Mutating a minibinder against a histidine kinase

The target is a histidine kinase from Eubacteriales, possibly a single domain of it: MDTALANGDFLLGPTGFPRRVSGQEELLQRATIRLRVPQGVFAYQPELGSRIHTLRPDTVDKEANALAMAQEALREMPQVQVKGVSCSGTVPMVVQIQLVWEDGGAEVEVICDGDI

The starting binder is: RKHLAQAIKMALQAFAQGYKFGDSGDRLPPPGSEEQRRALREMLDQIQARYPNNPDIQRLVEEMRRRFLQ

A model of the two together, with the target as the first chain:
């Protein structure tokens, strides 16, 4: 697990409002939203998000499915590539997604706790 | 549950500040506009109805209404 940036503190500024971000922070913030938001929840843009939350520990080929779902979620961000995914645990299952872009990269975690 | 609420909060806050989610988001309403307030209100109502048993999401919806619609 990486830094405090992966623990939700990444999402808010010191005052509790989302702070303005630039460059790599903007890429990471947008990618994180697309990976963690369940697709369809955001009515104004229902394609926003991913299907990763539907994966279960017993899903056949779950890591291959997670990779495809991550790529689908990020298809409007061609500068960001998914280097790899891994699934660990069962309750909750955690999907760790390795992202890379031209001058950086990060890891994003998606929690699949089955509470859908 | 918390993780879902945090993800939804990120998306709603980005929408409220006019951040684009991709190329298709170029037509988002301007921050502070009446159109944006209407869209945000509708999305919050739908999210609240979709997750009636998630107290983190219910609290998030009330927080967003207080911060951006009042």
């Amino acid at each position: 697990m990486d830094t405090a940036l992966a623990n939700g503190d990444f999402l808010l500024g010191p005052t509790g409002f989302p702070r303005r971000v630039s460059g790599q922070e903007e890429l990471l913030q947008r990618a994180t939203i697309r990976l963690r938001v369940p697709q369809g929840v955001f009515a104004y843009q229902p394609e926003l998000g991913s299907r990763i939350h539907t994966l279960r520990p017993d899903t056949v080929d779950k890591e291959a499915n997670a990779l495809a779902m991550a790529q689908e979620a990020l298809r409007e961000m061609p500068q960001v590539q998914v280097k790899g995914v891994s699934c660990s645990g069962t309750v909750p299952m955690v999907v760790q997604i390795q992202l890379v872009w031209e001058d950086g990269g990060a890891e994003v975690e998606v929690i699949c706790d089955g509470d859908i | 549950r918390k993780h879902l609420a945090q993800a939804i909060k990120m998306a709603l806050q980005a929408f409220a500040q006019g951040y684009k989610f991709g190329d298709s988001g170029d037509r988002l309403p301007p921050p502070g506009s009446e159109e944006q307030r209407r869209a945000l209100r509708e999305m919050l109502d739908q999210i609240q109805a979709r997750y009636p048993n998630n107290p983190d999401i219910q609290r998030l919806v009330e927080e967003m209404r207080r911060r951006f619609l009042q």

All structures here are computed, and every outcome is judged from the modelled interface rather than measured.

1. The first mutant combines Q13N and F21N. Binder Q13, in helix 1, has no steady contact, while the loop residue F21 packs against target I33, F42 and L48 and makes a backbone hydrogen bond to target R34. The modelled interface is about as good as before, so the starting design remains the baseline. N21 only grazes target R30, but N13 meets target F10 and hydrogen-bonds to the G8 backbone, so a gain may be masking a loss.

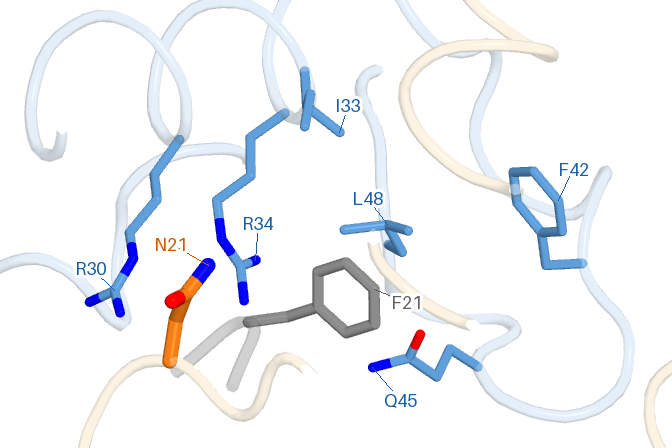
F21N, with the old side chain in gray, the new one in orange, and target residues including I33, F42 and L48 in blue. Here and below, any dashes link polar atoms that lie close in one sampled model; the discussion ignores those that don't recur across predictions.

2. F15Q replaces a helix 1 ring lying against target F42 and Y44, and R67M changes a helix 3 residue with no regular partner. This is a far poorer predicted binder, and it cannot be placed reliably on the target. I suspect the lost aromatic packing, which a polar glutamine would struggle to replace.

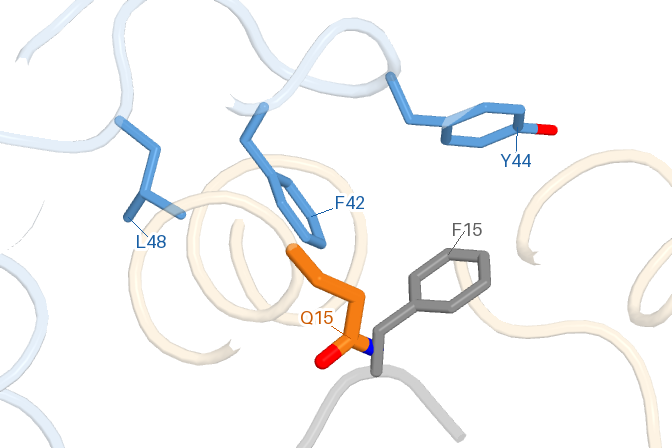
F15Q, laid onto the baseline pose beside target F42, Y44 and L48.

3. L4V shortens the helix 1 residue resting on target P38, while G25F puts a ring on a loop glycine that just brushes target Q45. The modelled interface deteriorates, leaving the binding mode uncertain. Valine may fall short of the proline, or the loop may need glycine's flexibility.

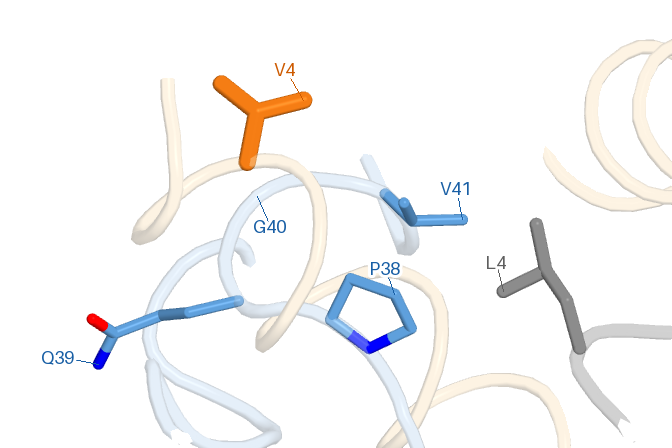
L4V, superimposed on the baseline pose near target P38 and V41.

4. M10W and M43W enlarge two methionines, the first in helix 1 against target I33 and the second in helix 2 against target F42 and Y44. Predicted binding is poorer. There is no dependable pose to inspect, but rigid indoles may not fit where flexible methionines do.

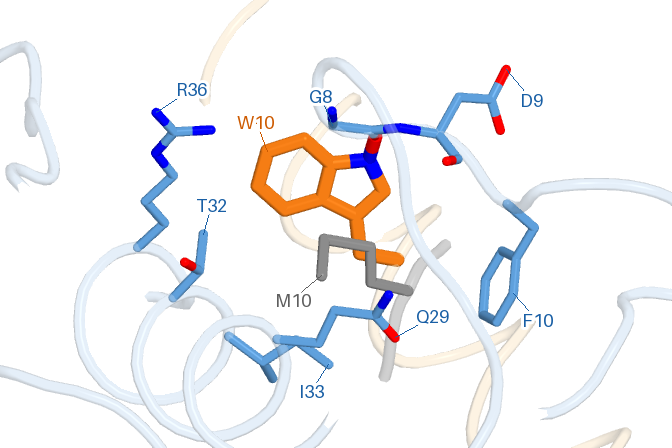
M10W, with target residues including T32, I33 and R36.

5. Binder A11, in helix 1, touches target F42, and binder L28, in a loop, touches target Y44. With A11R and L28V, the modelled interface deteriorates and no clear docking emerges. A long, charged arginine probably suits this hydrophobic spot badly, though the shorter valine could also cost packing.

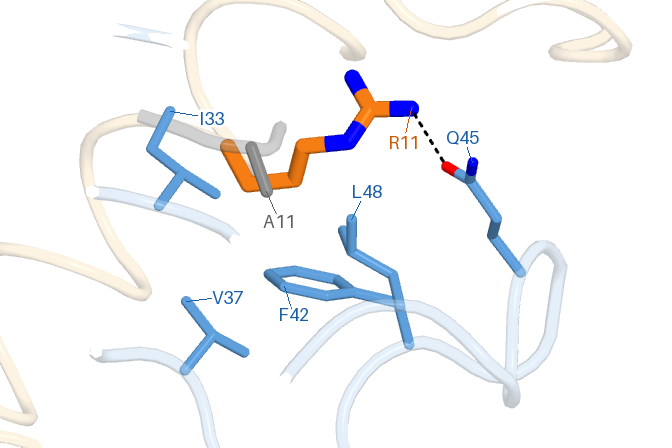
A11R among target residues including I33, V37 and F42.

6. I8Y and L12K alter successive turns of helix 1, which contact target V41 and F42, respectively. The result is a much poorer predicted binder whose placement is unresolved. Crowding by tyrosine and burial of the lysine charge are both plausible causes.

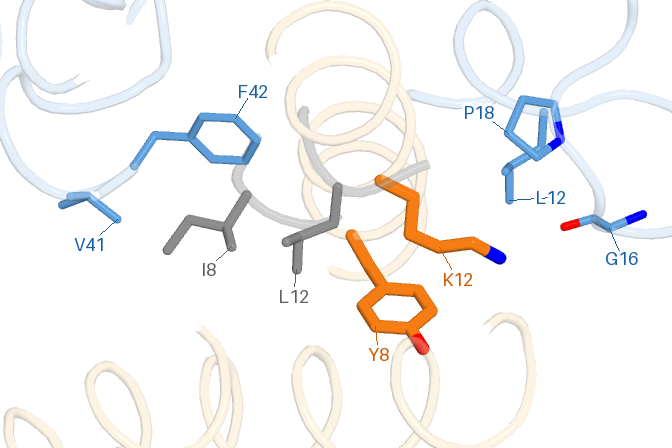
I8Y and L12K, laid onto the baseline pose near target V41 and F42.

7. Q6L, in helix 1, is paired with R67M, and neither original residue has a persistent target contact. Predicted binding is essentially unchanged, and neither mutation is kept. L6 reaches target N7 and binder M10 picks up target L5, while M67 stays unengaged. That R67M is tolerated here points to F15Q as the likelier problem in mutant 2.

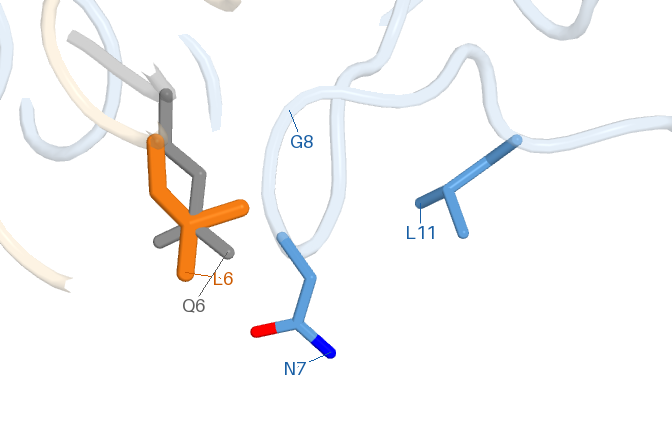
Q6L beside target N7, G8 and L11.

8. K9G removes a helix 1 side chain with no steady partner, and D23E lengthens a loop residue that skims target E76. The modelled interface holds level, so the baseline stands. The binder shifts and its Q13 meets target L12, but G9 and E23 only graze target L11 and E76, respectively, apparently adding little.

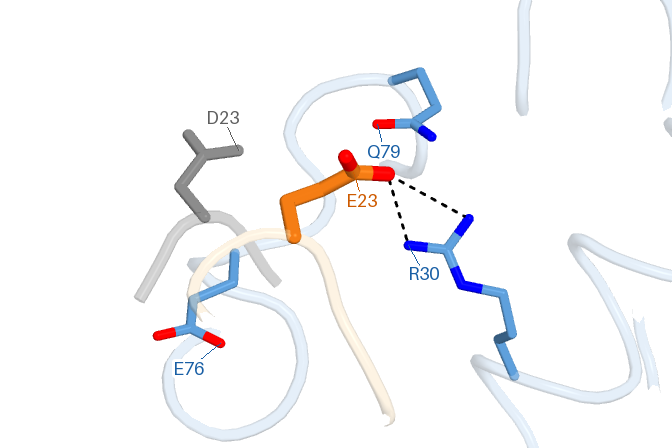
D23E with target R30, E76 and Q79.

9. R1S replaces the N-terminal arginine, which forms a salt bridge with target D115, and Q13F makes an unengaged helix 1 position aromatic. The modelled interface improves, and this mutant becomes the baseline. S1 hydrogen-bonds to target D113 and makes a backbone hydrogen bond with D115, while F13 lies against target D9 and F10. Binder Y19 also gains target D2, and binder M43 gains target A43. The ring plausibly extends the buried surface while serine preserves a polar attachment, but their contributions cannot be separated.

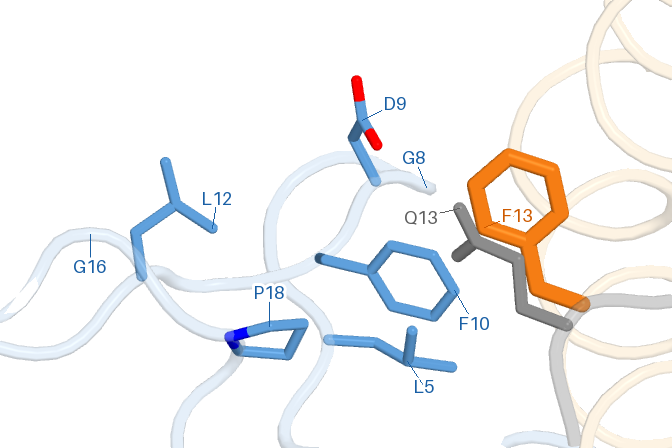
Q13F, with target residues including L5, D9 and F10.

10. S1E changes the serine bonded to target D113 and D115, and E35F replaces a helix 2 glutamate that hydrogen-bonds to target Y44. Predicted binding falls sharply, with no trustworthy pose, and both mutations are dropped. Repulsion between glutamate and the two aspartates is a reasonable explanation, although losing the bond to the tyrosine may contribute.

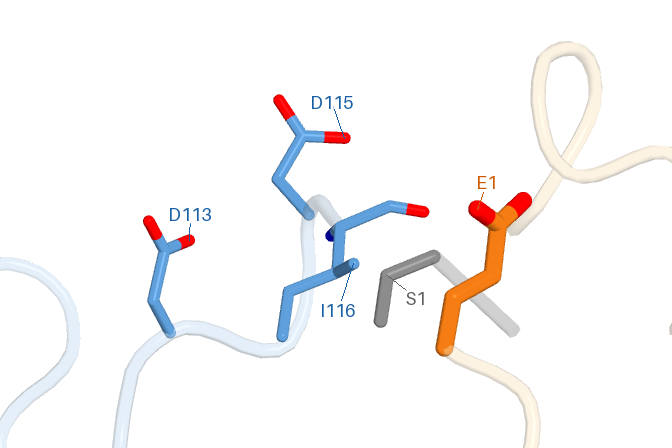
S1E beside target D113, D115 and I116.

11. Y19N and G22R both lie in the loop after helix 1, where Y19 rests on target D2 and G22 makes marginal contact with target R30, R34 and E76. This is a better predicted binder, and both mutations carry forward. N19 fits against target D2 and T3 and hydrogen-bonds to the T3 backbone. R22 forms a salt bridge with target E76, though it also approaches the positive R34. Elsewhere, binder D23 pairs with target R30 and binder M10 reaches target T32. The added contacts seem to outweigh any repulsion.

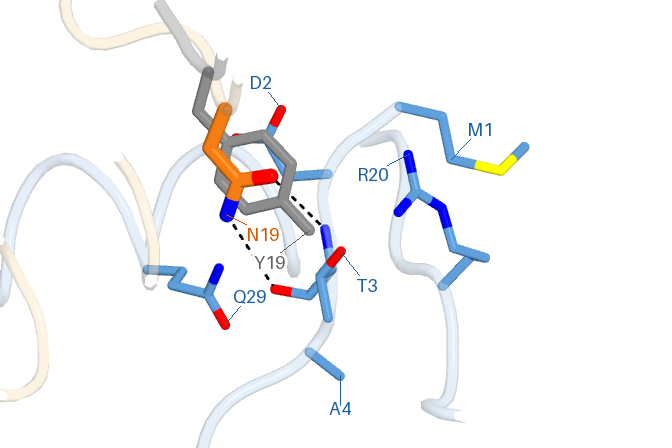
Y19N, with target residues including D2, T3 and Q29.

12. In helix 1, I8V trims the residue covering target V41, and A14F enlarges one that scarcely reaches target L5 and I33. The modelled interface deteriorates, so the baseline is retained. F14 does contact target Q29, R30 and I33, but V8 nearly loses V41, binder F13 loses target D9, and binder K20 no longer packs against target R30. The new ring may be making its contacts at its neighbours' expense.

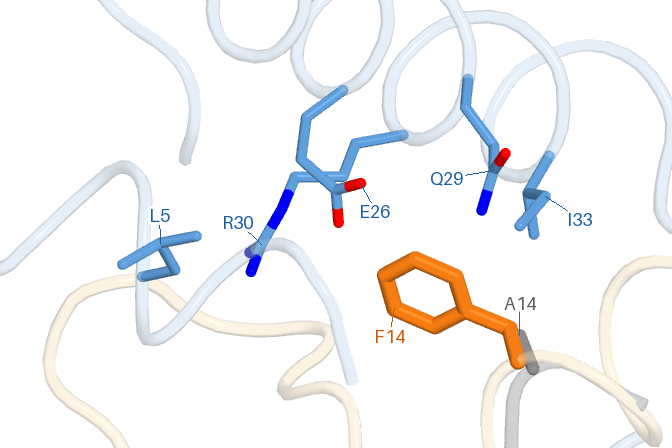
A14F among target residues including Q29, R30 and I33.

13. N19A removes the amide beside target D2 and T3, while F21K puts a charge in place of the ring against target I33, F42 and L48. The mutant is a far poorer predicted binder. It sits differently, with A19 disengaged and K21 merely brushing target Q45, and binder K9 and M10 lose contacts too. Since F21N is tolerated in mutant 1, losing the ring may matter less than adding the charge or removing N19.

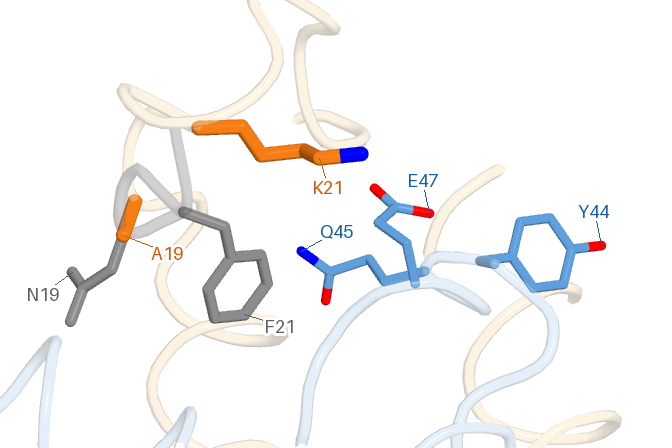
F21K and N19A near target Y44, Q45 and E47, with the old binder laid onto the new pose.

14. F13I swaps the ring now touching target L5, D9 and F10 for a branched aliphatic group, and E35D shortens a residue in glancing contact with target Y44. Little changes in predicted binding, and the pair is not adopted. I13 keeps target L5 and F10, while D35 has no lasting contact, suggesting that position 13 need not be aromatic.

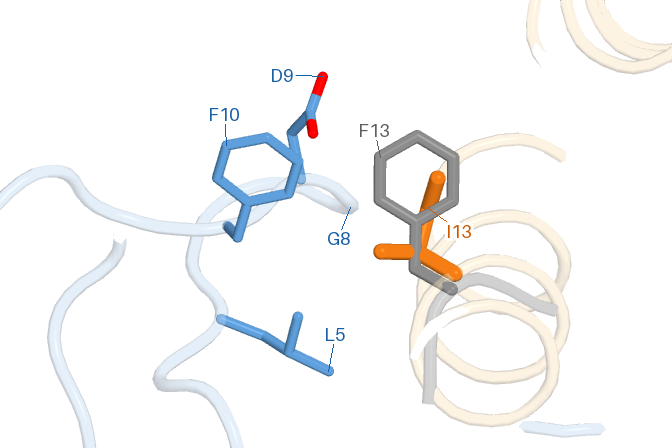
F13I with target L5, G8, D9 and F10.

15. A11L enlarges the alanine on target F42, and F13L replaces the ring on target L5, D9 and F10. The modelled interface improves, giving a new baseline. Binder L13 retains the ring's partners, and binder L11 spans target V37 and F42. Binder R22 and D26 gain hydrogen bonds to target Q45, although some helix 2 packing on target V41 and Y44 is lost. Better hydrophobic filling at position 11 is my preferred explanation, but no mutant isolates it.

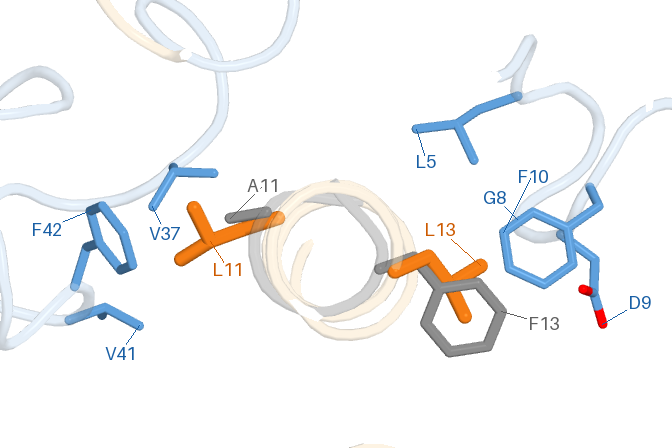
F13L and A11L, with target residues including L5, F10, V37 and F42.

16. N19K replaces the asparagine held against target D2 and T3, and E34P puts proline at a helix 2 position without a stable contact. Predicted binding is poorer, and the baseline stays. Neither new residue engages the target, binder K9 loses its salt bridge to target D9, and binder M10 leaves target L5. Releasing the loop may loosen helix 1 as well, and proline could disturb helix 2.

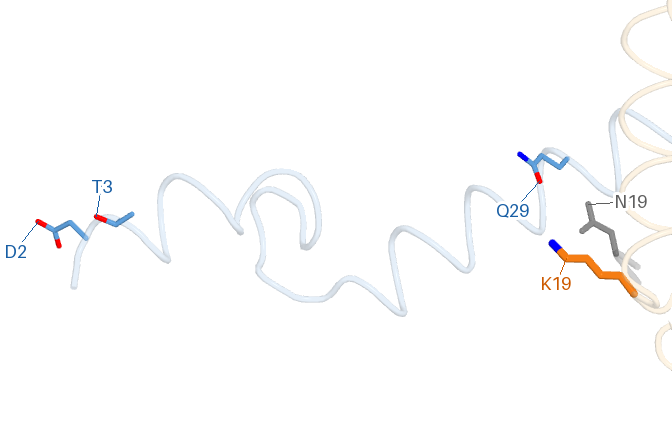
N19K beside target D2, T3 and Q29.

17. N19K, again at the contact with target D2 and T3, is combined with Q46K, at a helix 2 residue that lightly touches target A43. The modelled interface deteriorates severely. Neither lysine finds a steady partner, and binder K9 and M10 suffer the same losses as in mutant 16. The repetition implicates N19K, though the contacts do not explain why this drop is larger.

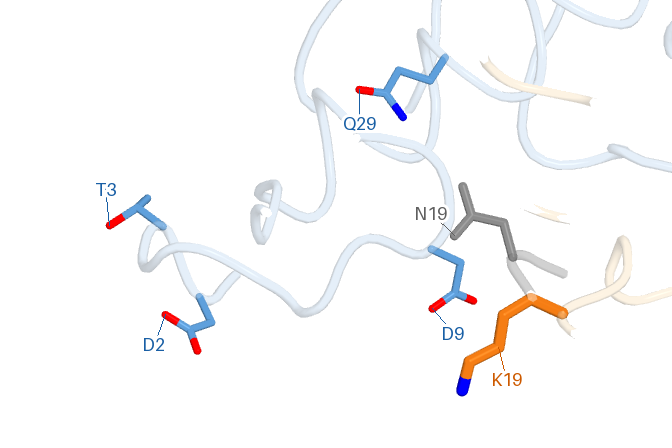
N19K with target D2, T3, D9 and Q29.

The best design is mutant 15, a far better predicted binder than the start, from which it differs by R1S, A11L, Q13L, Y19N and G22R: SKHLAQAIKMLLLAFAQGNKFRDSGDRLPPPGSEEQRRALREMLDQIQARYPNNPDIQRLVEEMRRRFLQ

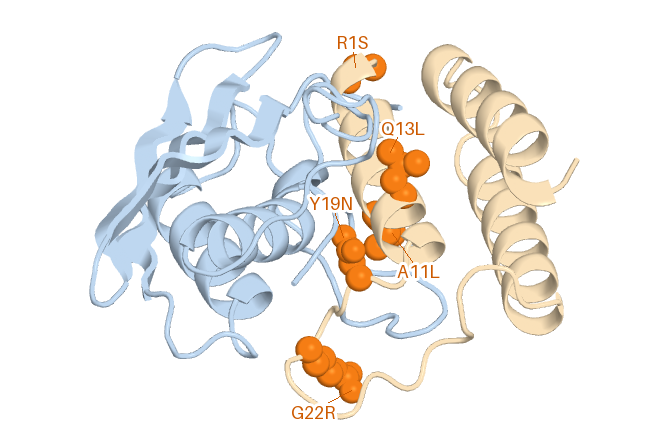
The whole final complex, with the target in pale blue, the binder in pale orange and the side chains that differ from the start as orange spheres.

The predictions favor hydrophobic coverage of the target loop from V37 to Y44. Binder L4, I8, L11 and F15 supply it from helix 1, supported by F21, L28 and P29 in the loop and A39, M43 and I47 in helix 2. Leucine appears to suit position 11, and a leucine, isoleucine or phenylalanine at position 13 extends the packing to target L5 and F10.

Around that core, they favor matched polar groups: a small hydrogen-bonding residue at binder position 1 for target D113, asparagine at 19 for the target T3 backbone, arginine at 22 for target Q45, E47 and E76, and an acid at 23 for target R30. Because the mutations come in pairs, these individual preferences remain inferences. With that caution, the models argue against charges at binder positions 11, 12 and 21, a polar replacement for F15, an acid at position 1, lysine or alanine at 19, and bulky rings added at 8, 10, 14 or 43.